User: The target is a bacterial addiction module antidote protein of the HigA family: MKKLKPVSPGELLLEEFLKPMAISRYRLAKEIEVPAQRIGDIVAGKRGVSADTDLRLCRFFGLSNGYWLRAQAAHDSELAERALGAQLQRIRPWSARPAPLAPRPKNTSLLRLNRHD

The starting design is an 87-residue minibinder: SRYKYALEDAEEARETKDPEAIKALIEQAQMFIAAAEKELTAELVEVLKEFREAAKEVLSAADPESRRQLEEAIRKMEELIKKYESQ

The predicted pose of the binder on its target:
């Protein structure tokens, strides 16, 4: 089963807020005091949400600050992860580097013990 | 109601005839038409009636592109209202 494409902050704004609440992009821009083109560009996916715009949207809609930034980060991270694919596996995590293992010079001792002969 | 801002957009367009307010009226009318085409309810029909009247009142003040959009929206809204009332 294919995963659905992640929802952009603009799509989230349009589909989950503006349409159900019957708020025009013109009205939103007016109420949060930004240029109408900014709202249009965000909805169309041509512009990201800045911290300034996030705060204005959160104040207007009664959301916790950062709501739109977190949605954007989730969207962008998922798209990047899909695009990178196996490339990420070539990066070795710092914490995954092995600690020194048990003494290897004991191979001779282990061989005598395992030579049962 | 949940249509508060939309009704405010319609009233602002009627009172001011400002080009941007008329564009907001058109945007909202198109959204209500799409919603009504998906599911036509009594509440939505009442909103369509308000938008139809507002669109008619601003028609002569609109620039040519907005006038074309208003005329199309009026036709669609009248069709939907008629459909609902005919059961």
């Amino acid at each position: 089963m294919k995963k659905l494409k992640p929802v952009s902050p603009g799509e989230l704004l349009l589909e989950e807020f503006l349409k159900p609440m019957a708020i025009s992009r013109y009205r939103l821009a007016k109420e949060i005091e930004v240029p109408a083109q900014r709202i249009g560009d965000i909805v169309a996916g041509k512009r990201g949400v800045s911290a300034d715009t996030d705060l204005r949207l959160c104040r207007f809609f009664g959301l916790s600050n950062g709501y739109w930034l977190r949605a954007q980060a989730a969207h962008d991270s998922e798209l990047a992860e899909r695009a990178l694919g196996a490339q990420l596996q070539r990066i070795r995590p710092w914490s995954a580097r092995p600690a020194p293992l048990a003494p290897r010079p004991k191979n001779t001792s282990l061989l005598r013990l395992n030579r049962h002969d | 109601s949940r249509y508060k801002y939309a009704l405010e957009d319609a009233e602002e367009a009627r009172e001011t005839k400002d080009p941007e307010a008329i564009k907001a009226l058109i945007e909202q009318a198109q959204m209500f038409i799409a919603a009504a085409e998906k599911e036509l309810t009594a509440e939505l029909v009442e909103v369509l009636k308000e938008f139809r009247e507002a669109a008619k009142e601003v028609l002569s003040a609109a620039d040519p592109e907005s006038r074309r959009q208003l005329e199309e929206a009026i036709r669609k809204m009248e069709e939907l209202i008629k459909k609902y009332e005919s059961q």

How does it sit on the target?

Expert: Nothing here is measured; every structure and effect on binding is a model's prediction. On the binder's first helix, Tyr5 lies against target Ile23, Arg27, Glu31 and Phe60. Binder Asp9 and Glu12 hydrogen-bond to target Ser24 and Tyr26 respectively. Both form salt bridges with target Arg27, and Glu12 also pairs with target Lys30.

On the second helix, binder Glu20 and Ala24 meet target Tyr26, while binder Glu27 engages target Ser24 and Arg25. Binder Gln28 and Phe32, with Tyr3 from a loop, gather around target Ala22, and binder Met31 touches target Lys19.

User: Suppose someone swaps in Y5W. Would that be an upgrade for binding?

Expert: No, the prediction is more of a wash. Tryptophan keeps the tyrosine's packing against target Ile23, Arg27 and Glu31 but loses Phe60, and binder Glu27 slips off target Ser24. The larger ring seems to add nothing, so the start remains the running best.

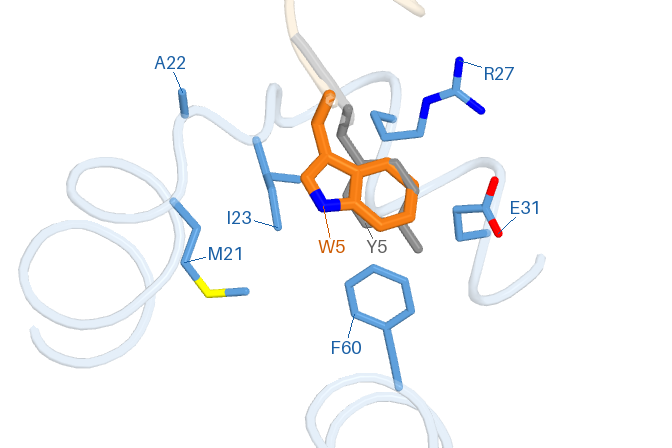
Y5W, with the old side chain in gray, the new one in orange, and target residues including Ile23, Arg27, Glu31 and Phe60 in blue. The close-ups each come from a single predicted structure, whose polar contacts are dashed; a bond that most other predictions lack is treated as absent in the text.

User: So if I introduce E12P/E27I, does binding go down?

Expert: Yes, predicted binding drops, and the variant has no reliable placement. It removes the acids that pair with target Arg27, Lys30 and Arg25, and proline may also disturb the first helix. Either substitution could be responsible.

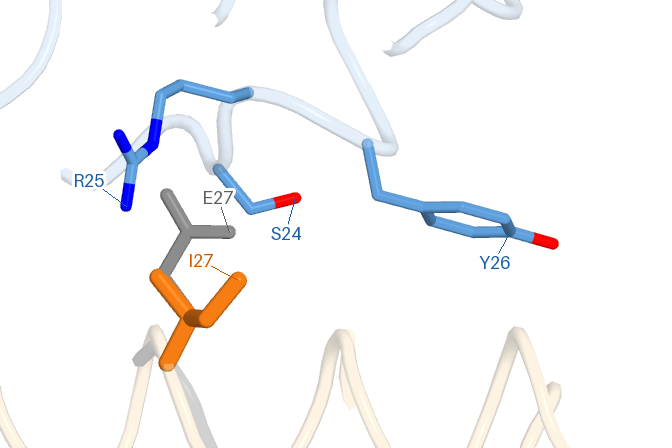
E27I laid onto the earlier design's pose, beside target Ser24, Arg25 and Tyr26.

User: Summarise the binding consequence of the D9Q variant.

Expert: Reduced binding is predicted, with no dependable pose. Glutamine is longer than aspartate and neutral, so it cannot keep the salt bridge to target Arg27 and may misplace the hydrogen bond to Ser24.

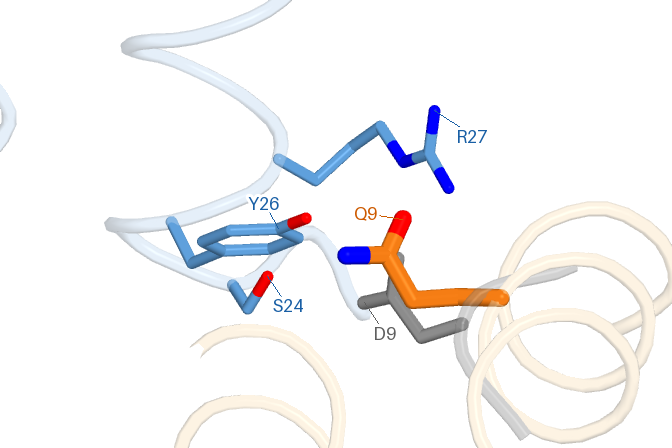
D9Q laid onto the earlier design's pose, near target Ser24, Tyr26 and Arg27.

User: Would D9S/E12K hurt how this binder sticks to the target?

Expert: Yes, it's predicted to hurt. Both acids facing target Arg27 disappear, and lysine brings positive charge toward target Arg27 and Lys30. Repulsion is plausible, but the pose is uncertain and the two effects cannot be separated.

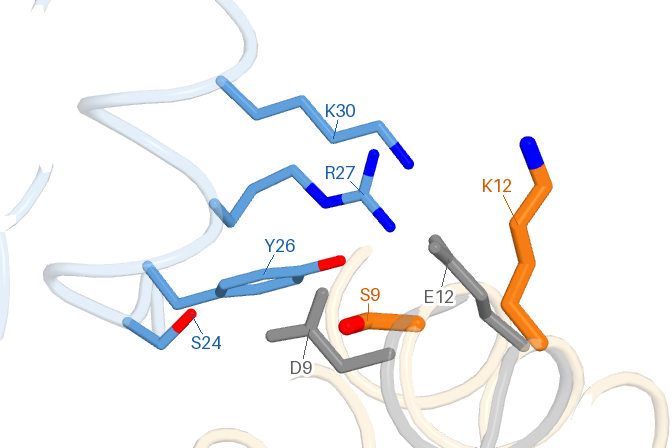
D9S/E12K laid onto the earlier design's pose, with target Ser24, Tyr26, Arg27 and Lys30.

User: True or false: the E12M variant binds less tightly than the running best does.

Expert: True, it is expected to bind less tightly. Its placement is unresolved, but methionine has no carboxylate to replace the bonds to target Tyr26, Arg27 and Lys30. Length alone appears insufficient here.

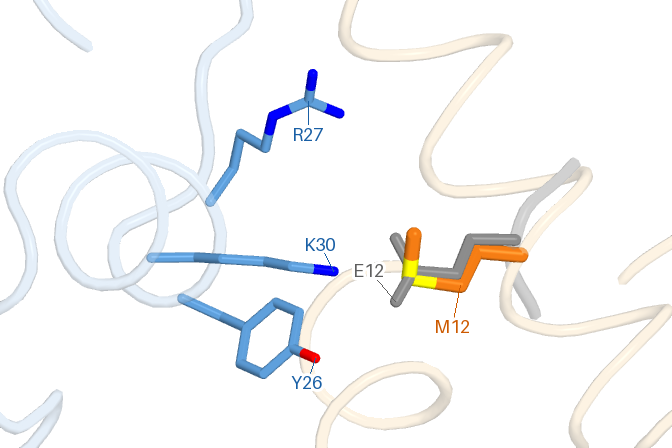
E12M beside target Tyr26, Arg27 and Lys30.

User: Suppose someone swaps in A24V. Is that an upgrade?

Expert: No, computed binding is about the same. Valine rests on target Tyr26 as alanine does. Elsewhere, binder Met31 shifts from target Lys19 to Ala22, binder Glu27 loses packing against target Ser24 and Arg25, and binder Glu8 nears target Glu31. The extra bulk seems tolerated, but is not carried forward.

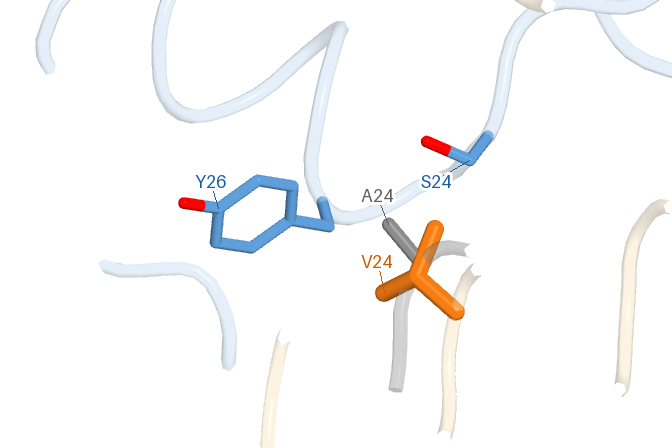
A24V with target Ser24 and Tyr26.

User: If I introduce D9H, does binding go down?

Expert: Yes, it drops in the prediction, and no clear pose emerges. Histidine is bulkier and mostly neutral, so it probably cannot reproduce aspartate's link to both target Ser24 and Arg27.

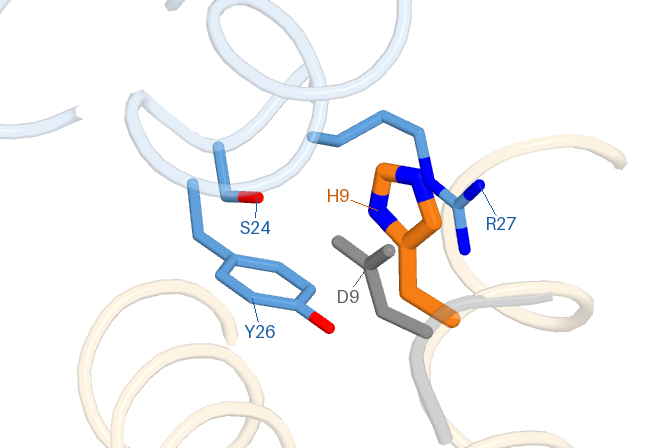
D9H laid onto the earlier design's pose, near target Ser24, Tyr26 and Arg27.

User: Summarise what F32L does to binding.

Expert: Greatly enhanced binding is predicted, and this variant becomes the running best. Phenylalanine touches target Ala22, whereas leucine makes no lasting target contact. Binder Gln28 also loses its packing against target Ser24, and binder Glu8 approaches the like-charged target Glu31. These contacts don't explain the gain.

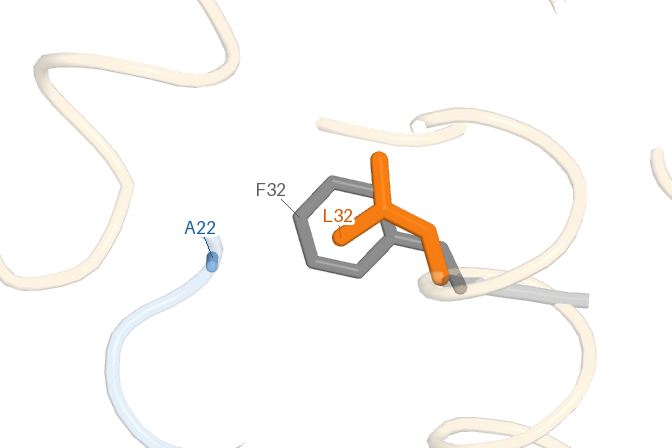
F32L beside target Ala22.

User: Would adding E20A hurt how the binder sticks?

Expert: No, the model suggests no real effect. Glutamate lies against target Tyr26 and alanine only grazes it, so that contact appears to contribute little. The running best keeps Glu20.

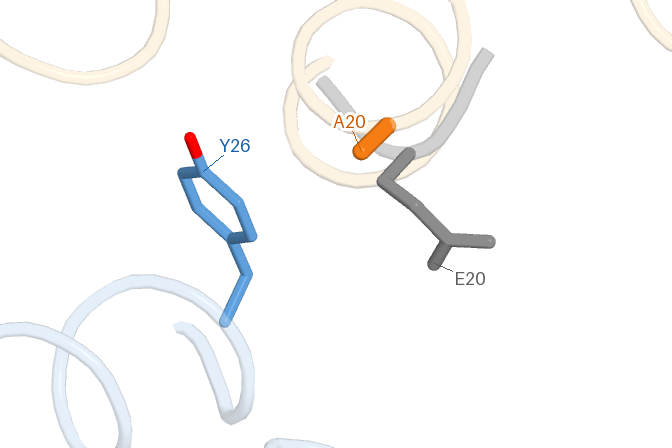
E20A beside target Tyr26.

User: True or false: the E8K/E12K variant binds less tightly than the running best.

Expert: True, it is predicted to bind far less tightly, with no trustworthy pose. In the running best, binder Glu8 pairs with target Arg27 while sitting near target Glu31, and binder Glu12 holds target Tyr26, Arg27 and Lys30. Reversing both charges forfeits those salt bridges, though this variant alone cannot say which reversal matters.

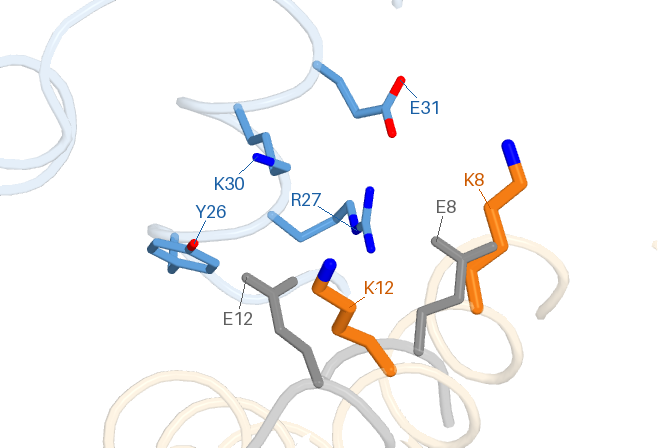
E8K/E12K with target Tyr26, Arg27, Lys30 and Glu31.

User: Suppose someone swaps in E8K alone. Would that be an upgrade?

Expert: Yes, a predicted upgrade, and it joins F32L in the running best. Lysine gives up the salt bridge to target Arg27 but packs against that residue and pairs with target Glu31, plausibly turning repulsion into attraction. This points to E12K as the damaging part of the previous pair.

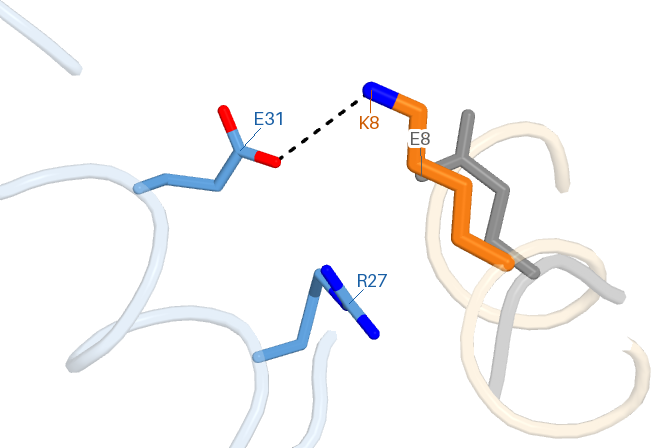
E8K with target Arg27 and Glu31.

User: So if I introduce A6N, does binding go down?

Expert: Yes, modelled binding drops sharply. Binder Ala6 only brushes target Ala22, and the variant cannot be placed reliably, so the contacts leave the cause open. A larger polar group may not fit, or asparagine may weaken the first helix.

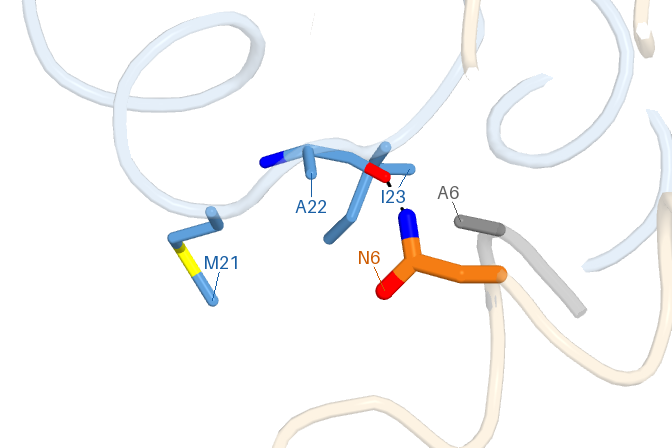
A6N near target Met21, Ala22 and Ile23.

User: Summarise the binding consequence of Q28V/M31G.

Expert: Enhanced binding is predicted, and both substitutions enter the running best. Valine trades glutamine's packing and backbone hydrogen bond at target Ala22 for packing against Ser24, while glycine drops methionine's contact with target Lys19. Binder Asp9 and Glu20 gain packing against target Arg27 and Tyr26 respectively. Smaller side chains may let the helices settle better, but neither substitution can take the credit alone.

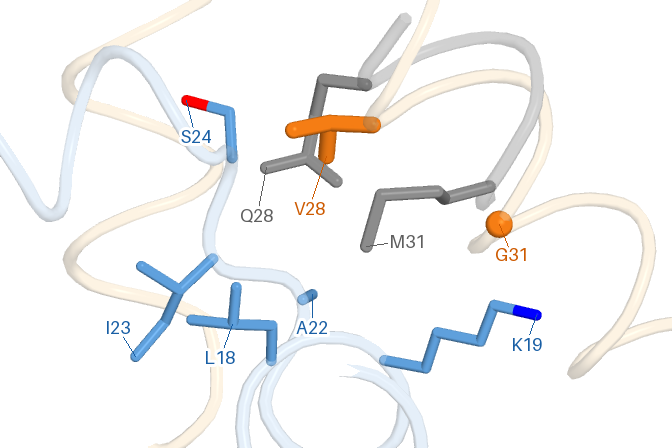
Q28V/M31G with target Leu18, Lys19, Ala22, Ile23 and Ser24.

User: Would V28F hurt how the binder sticks?

Expert: Yes, it's predicted to hurt badly. Phenylalanine reaches target Ala22 and Ile23 as well as Ser24, but binder Asp9, Glu20 and Glu27 lose their packing against target Arg27, Tyr26 and Ser24 respectively. The ring may prop the surfaces apart, gaining local contact at the expense of the wider fit.

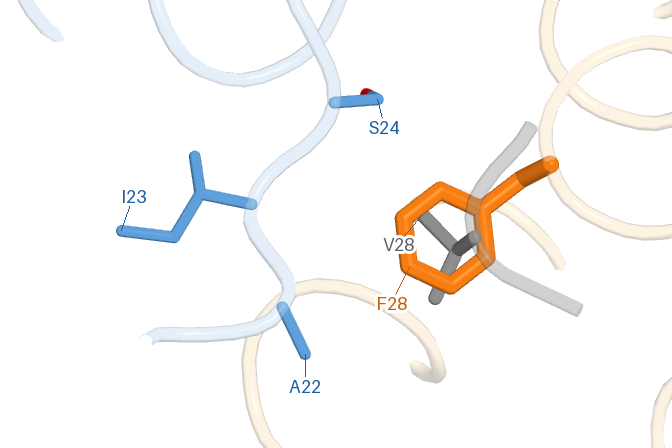
V28F beside target Ala22, Ile23 and Ser24.

User: True or false: the D9Y variant binds less tightly than the running best.

Expert: True, it is expected to bind far less tightly, and its position on the target is uncertain. Aspartate hydrogen-bonds to target Ser24 and both packs and pairs with Arg27. Tyrosine is much bulkier and, like the other replacements here, lacks the negative charge this site seems to need.

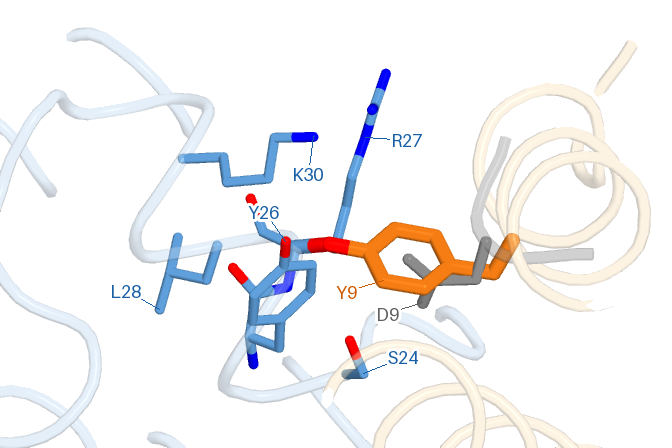
D9Y with target Ser24, Tyr26, Arg27, Leu28 and Lys30.

User: Suppose someone swaps in V28N. Would that be an upgrade?

Expert: No, a computed downgrade. Valine sits against target Ser24, whereas asparagine only skims Ala22, Ile23 and Ser24. Binder Lys8 also comes near the like charge of target Arg27. Since asparagine is close to valine in size, shape and nonpolar character probably matter too.

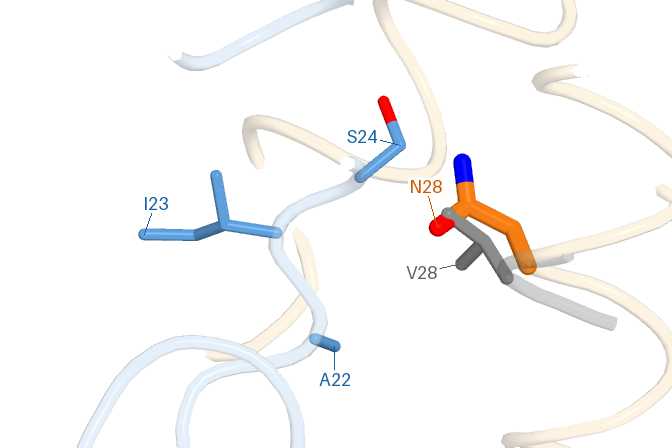
V28N beside target Ala22, Ile23 and Ser24.

User: Which design is best overall, and what does this target want from a binder?

Expert: The best carries E8K/Q28V/M31G/F32L and is predicted to bind far better than the start, with a confidently modelled interface. Its sequence is: SRYKYALKDAEEARETKDPEAIKALIEVAQGLIAAAEKELTAELVEVLKEFREAAKEVLSAADPESRRQLEEAIRKMEELIKKYESQ

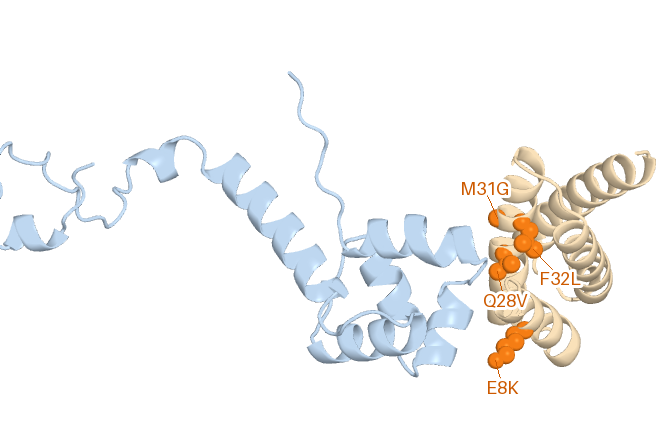
The whole final complex, with the target in pale blue, the binder in pale orange and the side chains that differ from the start as orange spheres.

The predictions favor acids at binder positions 9 and 12, facing target Ser24, Tyr26, Arg27 and Lys30, and lysine at binder position 8 to pair with target Glu31. Binder Tyr5 provides aromatic packing and binder Glu27 pairs with target Arg25, though no variant isolates that acid's value. On the binder's second helix, they favor compact, nonpolar Val28 together with Gly31, and leucine over phenylalanine at 32, while positions 20 and 24 tolerate alanine and valine respectively.

They disfavor neutralising binder Asp9, neutralising or reversing binder Glu12, placing asparagine at binder position 6 or 28, and fitting a large ring at 28.